User: What chemical problem does this site on acylphosphatase from Gammaproteobacteria pose for an antibody Fv?

Target sequence: MKKIQVKVNGKVQGVWFRQSTKQVAQELGIVGYAHNLPDSSVDVVAIGEEESIRQLIHFLEKGPELALVTGITISDYHGAGFTSFTTD

Starting Fv: VH: EVQLVQSGAEVKKPGESLKISCKGSGYKFIKYDMGWVRQMPGKGLEWMGVINTVTLEARYSPSFQGQVTISADKSISTAYLQWSSLKASDTAMYYCARDLLLIIENGLDKGLDVWGKGTTVTVSS VL: QSVLTQPPSASGTPGQRVTISCSGSSSNIGRKGVYWYQQLPGTAPKLFIYRNNERPSGVPDRFSGSKSGTSASLAISGLRSEDEADYYCAAWDVSLDGFVFGTGTKVTVL

Reply: The surface is mostly helical and mixes hydrophobic groups (V24, L28, I57, F59) with acids (E27, E49, E51, E61), bases (R54, K62) and polar Q55 and H58, beside a strand carrying I74. A binder has to cover the greasy parts without leaving buried polar groups unpartnered. Every structure and binding outcome here is a prediction, with nothing measured.

Numbering runs sequentially along each chain. HC and LC mark the antibody's heavy and light chains, and the reference is the best design so far.

User: What happens in the first trial, HC I103->P?

Reply: It ranks about level, so the starting design remains the reference. In CDR-H3, the isoleucine lies against target R54, I57 and I74. Proline keeps only R54, and the backbone hydrogen bond from HC E105 to target I74 goes. HC I30 newly meets target L28, which may compensate.

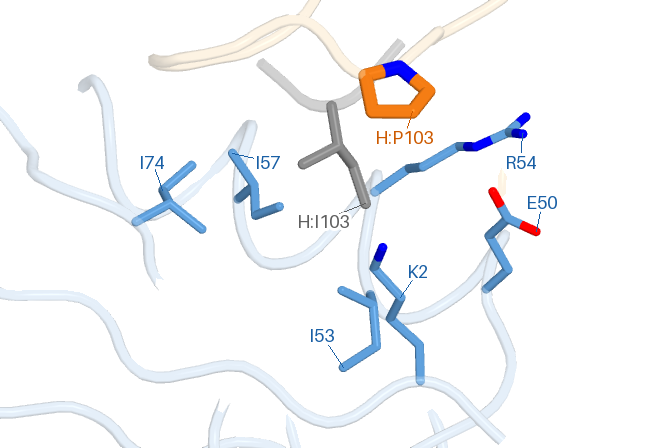
HC I103->P near target R54, I57 and I74, with the old side chain gray, the new one orange and the target's residues blue. The close-ups each come from a single predicted structure, whose polar contacts are dashed; the discussion ignores those that don't recur across predictions.

User: And HC N106->D, in the same loop?

Reply: This is expected to be a stronger binder and becomes the reference. Both side chains only graze target E61 and I72. Elsewhere, HC I103 gains contact with target K2, while HC K110 leaves target H58. These contacts do not clearly explain why an acid helps.

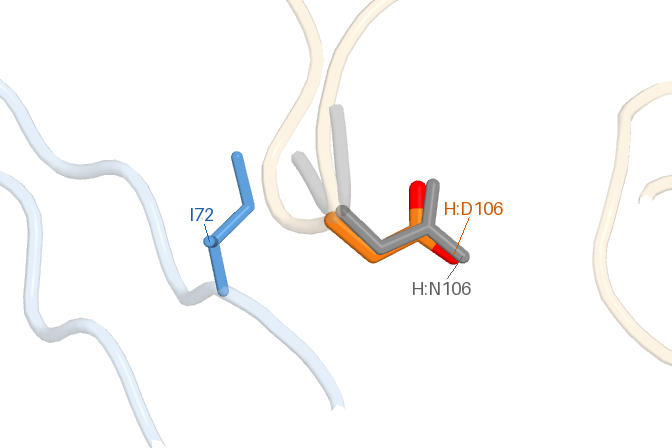
HC N106->D beside target I72.

User: What about HC D106->Q?

Reply: It ranks far lower. Where aspartate sits at the edge of the interface, glutamine yields no reliable predicted complex, so there are no new contacts to compare. The change both removes a charge and lengthens the side chain.

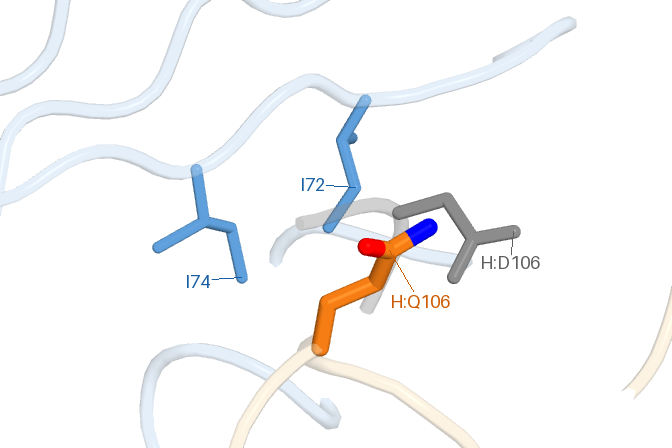
HC D106->Q laid onto the earlier design's pose, near target I72 and I74.

User: How does HC I104->D fare?

Reply: A weaker binder is expected. Either residue at this CDR-H3 position merely brushes target I74, but the pose moves. HC I30 gains contacts with target E27, L28 and Q55, while backbone hydrogen bonds from HC K31 to target R54 and HC E105 to target I74 disappear. The added charge may unsettle the loop.

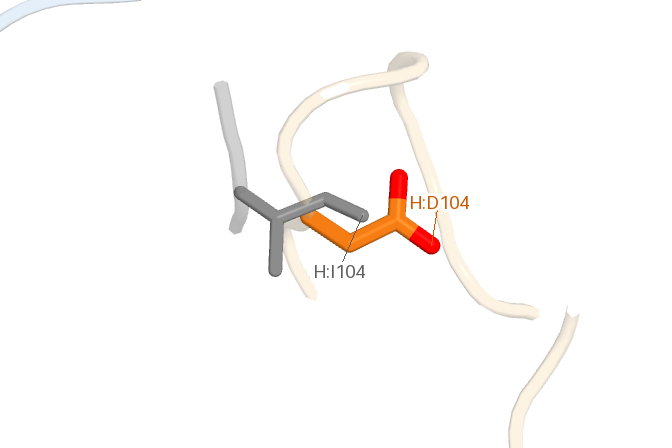
HC I104->D, with no target residue close enough to be drawn.

User: Suppose the change is HC D106->E?

Reply: That ranks far lower, and again no dependable pose replaces the one in which aspartate grazes target E61 and I72. Glutamate keeps the charge, so length is the likelier problem: asparagine and aspartate are accommodated, while both longer counterparts fare badly.

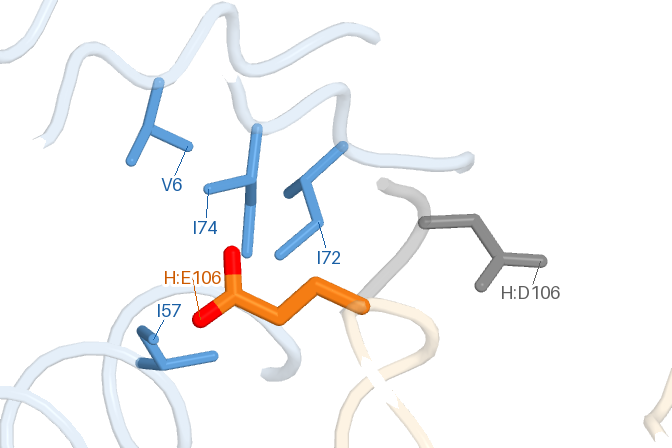
HC D106->E laid onto the earlier design's pose, near target V6, I57, I72 and I74.

User: What does HC N52->L do in CDR-H2?

Reply: It is expected to be a much stronger binder, and the new reference carries it along with HC D106. Asparagine hardly reaches target Q55 and H58, whereas leucine rests against H58, plausibly giving the ring a nonpolar surface to lean on.

The pose also adjusts. HC I30 settles against target E27 and L28 and makes a backbone hydrogen bond to Q55, while HC K31 loses its backbone bond to target R54 and HC I103 leaves target K2. The same HC I30 contacts appear with HC I104->D, so they alone are unlikely to explain the gain.

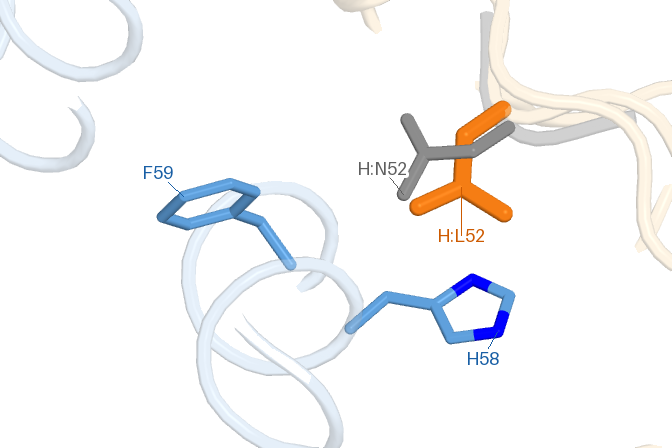
HC N52->L near target H58 and F59, with the old binder laid onto the new pose.

User: And HC K31->H in CDR-H1?

Reply: The design ranks lower. Lysine forms a salt bridge with target E49 and lies against E51. Histidine keeps the E51 contact but trades the bridge for a hydrogen bond to target S52. HC I30 also leaves target E27 and L28, and HC Y32 loses its hydrogen bond to target E51. This acidic patch seems to prefer a long, positive side chain.

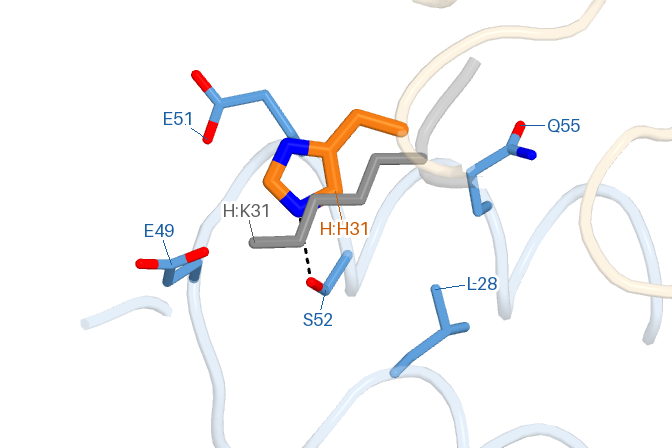
HC K31->H among target L28, E49, E51, S52 and Q55.

User: What comes of HC T55->V?

Reply: It is expected to be a weaker binder. Both residues contact target F59 from CDR-H2, so the contacts leave this unexplained. Valine has a methyl in place of threonine's hydroxyl, which may matter for solvation or loop shape.

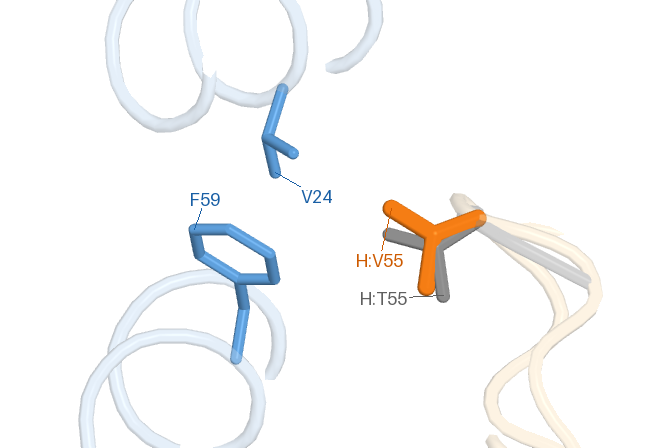
HC T55->V near target V24 and F59.

User: How about HC D33->S?

Reply: The ranking is essentially unchanged, and the reference keeps aspartate. Serine makes hydrogen bonds to the same target residues, Q55 and H58, suggesting that this CDR-H1 position does not need a charge. Around it, HC L101 loses its hold on target R54 and H58, while HC L100 meets target R54, HC L52 reaches target F59 and HC R59 bonds to the backbone of target H58.

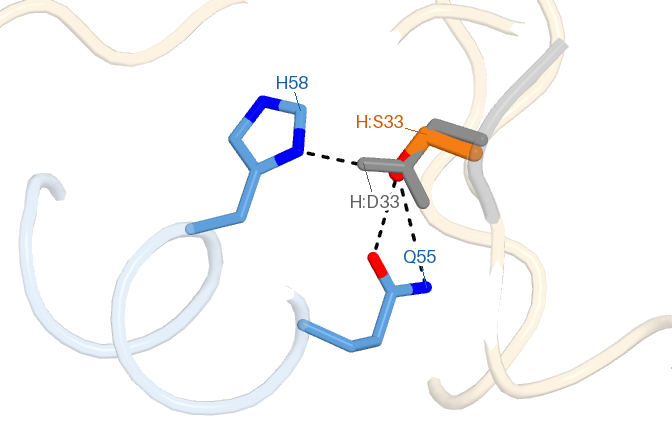
HC D33->S beside target Q55 and H58.

User: What about HC I103->M?

Reply: This one ranks far lower. Methionine keeps target I57 and reaches K2 but gives up R54 and I74, although HC K110 regains target H58. Proline also sheds contacts and is tolerated in the starting design, so the inference is that a compact side chain that stays against target R54 suits this spot better than a long, flexible one.

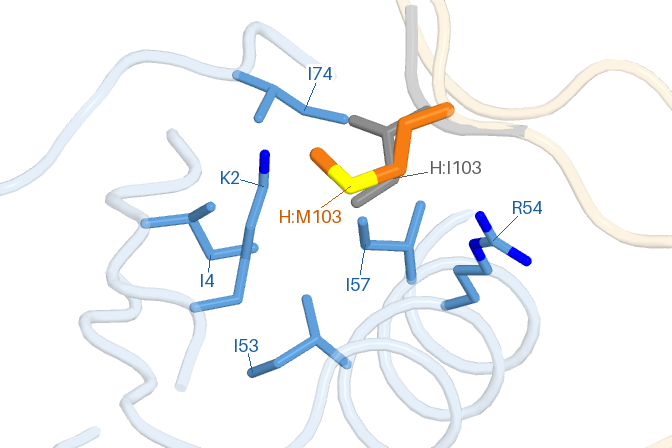
HC I103->M among target K2, I4, I53, R54, I57 and I74.

User: And on the light chain, LC D97->Y?

Reply: A much weaker binder is expected. The CDR-L3 aspartate forms a salt bridge with target K62, while tyrosine finds no lasting partner. The heavy chain also loses hydrogen bonds from HC Y32 to target E51 and HC T53 to target Q55, and HC V54 leaves target E27. The charge pair may help hold the whole Fv in position.

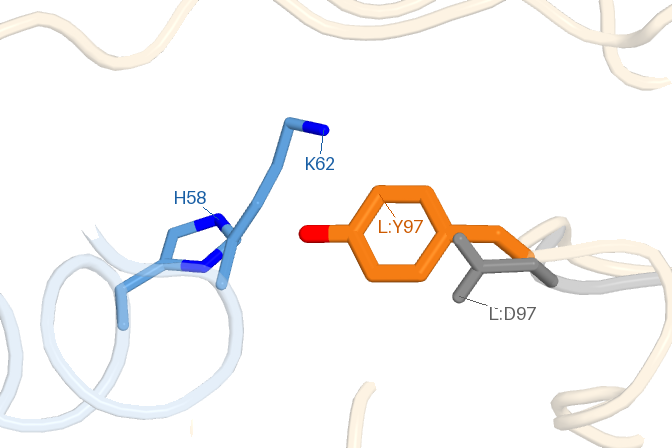
LC D97->Y near target H58 and K62.

User: Where does HC Y32->N land?

Reply: It ranks much lower. The CDR-H1 tyrosine both covers target E51 and hydrogen bonds to it, whereas asparagine only skims target R54. The pose shifts, and HC I30 trades target E27, L28 and Q55 for E51. A new salt bridge from HC K28 to target E51 and a backbone bond from HC K31 to target R54 apparently cannot replace what the ring and hydroxyl provide.

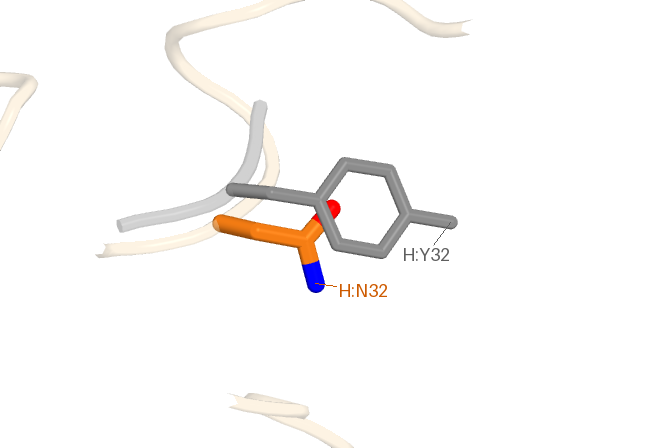
HC Y32->N with the old binder laid onto the new pose and no target residue close enough to be drawn.

User: What follows from HC T55->S?

Reply: The variant is expected to be a far weaker binder. Serine lacks threonine's methyl and loses target F59, with no steady contact in its place. HC L108 gains target R54, but CDR-H1 loses links to target E27, E49 and E51. Taken with valine, this suggests that both the methyl and the hydroxyl of threonine contribute.

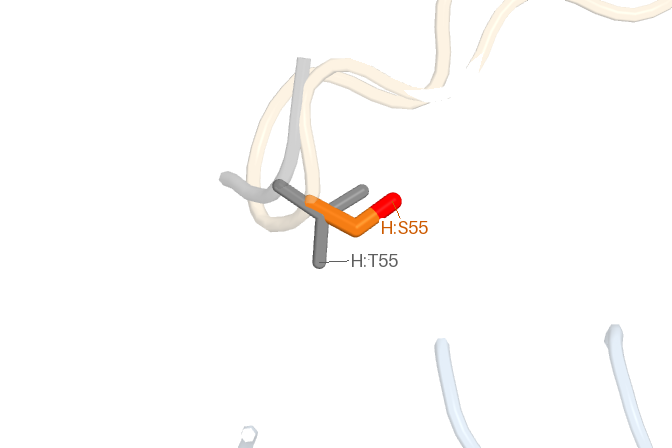
HC T55->S with the old binder laid onto the new pose and no target residue close enough to be drawn.

User: And HC L52->S?

Reply: It ranks far below the reference. Leucine's contact with target H58 gives way to a faint touch on Q55 and H58, much as with asparagine. HC I30 leaves target E27 and L28, and HC T53 loses its bond to target Q55, though HC L108 gains target R54. Both small polar residues trail leucine, which points to a need for nonpolar bulk.

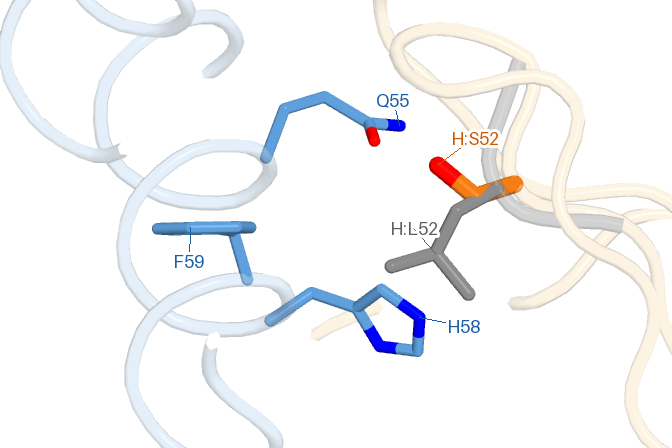
HC L52->S near target Q55, H58 and F59.

User: How does HC L108->I compare?

Reply: It ranks lower. Both CDR-H3 residues lie against target I57, H58 and E61, with a backbone hydrogen bond to E61, and isoleucine adds R54. HC L101, I103 and K110 gain contacts too, while HC T53 loses its bond to target Q55. The added contacts do not translate into a better ranking, perhaps because branching next to the backbone strains the loop.

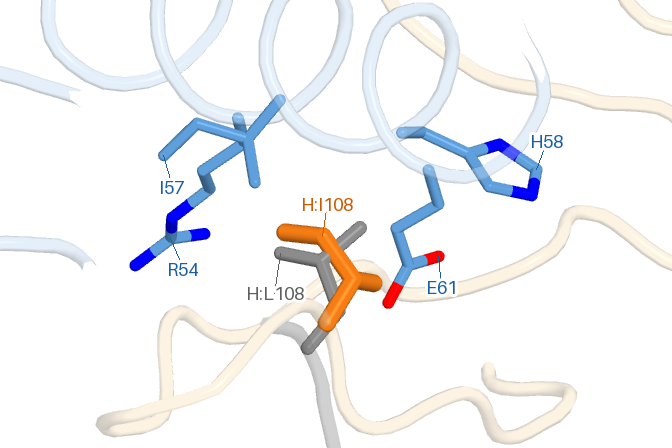
HC L108->I against target R54, I57, H58 and E61.

User: Which design is best overall, and what does this target want?

Reply: The best carries HC N52->L/N106->D. It is expected to be a much stronger binder than the start, and its interface is predicted with confidence.

Final Fv: VH: EVQLVQSGAEVKKPGESLKISCKGSGYKFIKYDMGWVRQMPGKGLEWMGVILTVTLEARYSPSFQGQVTISADKSISTAYLQWSSLKASDTAMYYCARDLLLIIEDGLDKGLDVWGKGTTVTVSS VL: QSVLTQPPSASGTPGQRVTISCSGSSSNIGRKGVYWYQQLPGTAPKLFIYRNNERPSGVPDRFSGSKSGTSASLAISGLRSEDEADYYCAAWDVSLDGFVFGTGTKVTVL

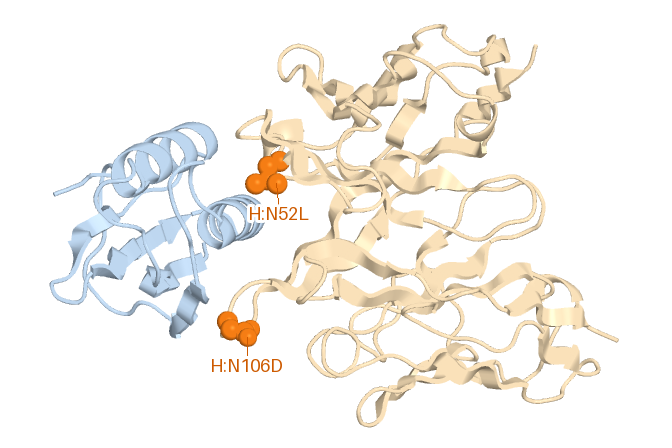
The whole final complex, with the target pale blue, the binder pale orange and the side chains that differ from the start as orange spheres.

The predictions favor closely fitted cover over the target's helices: leucine at HC 52 and 108 against H58, threonine at HC 55 against F59, and a compact residue at HC 103 against R54. Polar partners surround that core, with HC K31 for target E49, HC Y32 for target E51, LC D97 for target K62, and aspartate or serine at HC 33 for target Q55 and H58. HC 106 does best with a short acid.

They disfavor longer side chains at HC 103 and 106, small polar ones at HC 32 and 52, an acid at HC 104, and giving up the salt bridges to target E49 and K62. At HC 55 and 108, even close chemical relatives are predicted to weaken binding.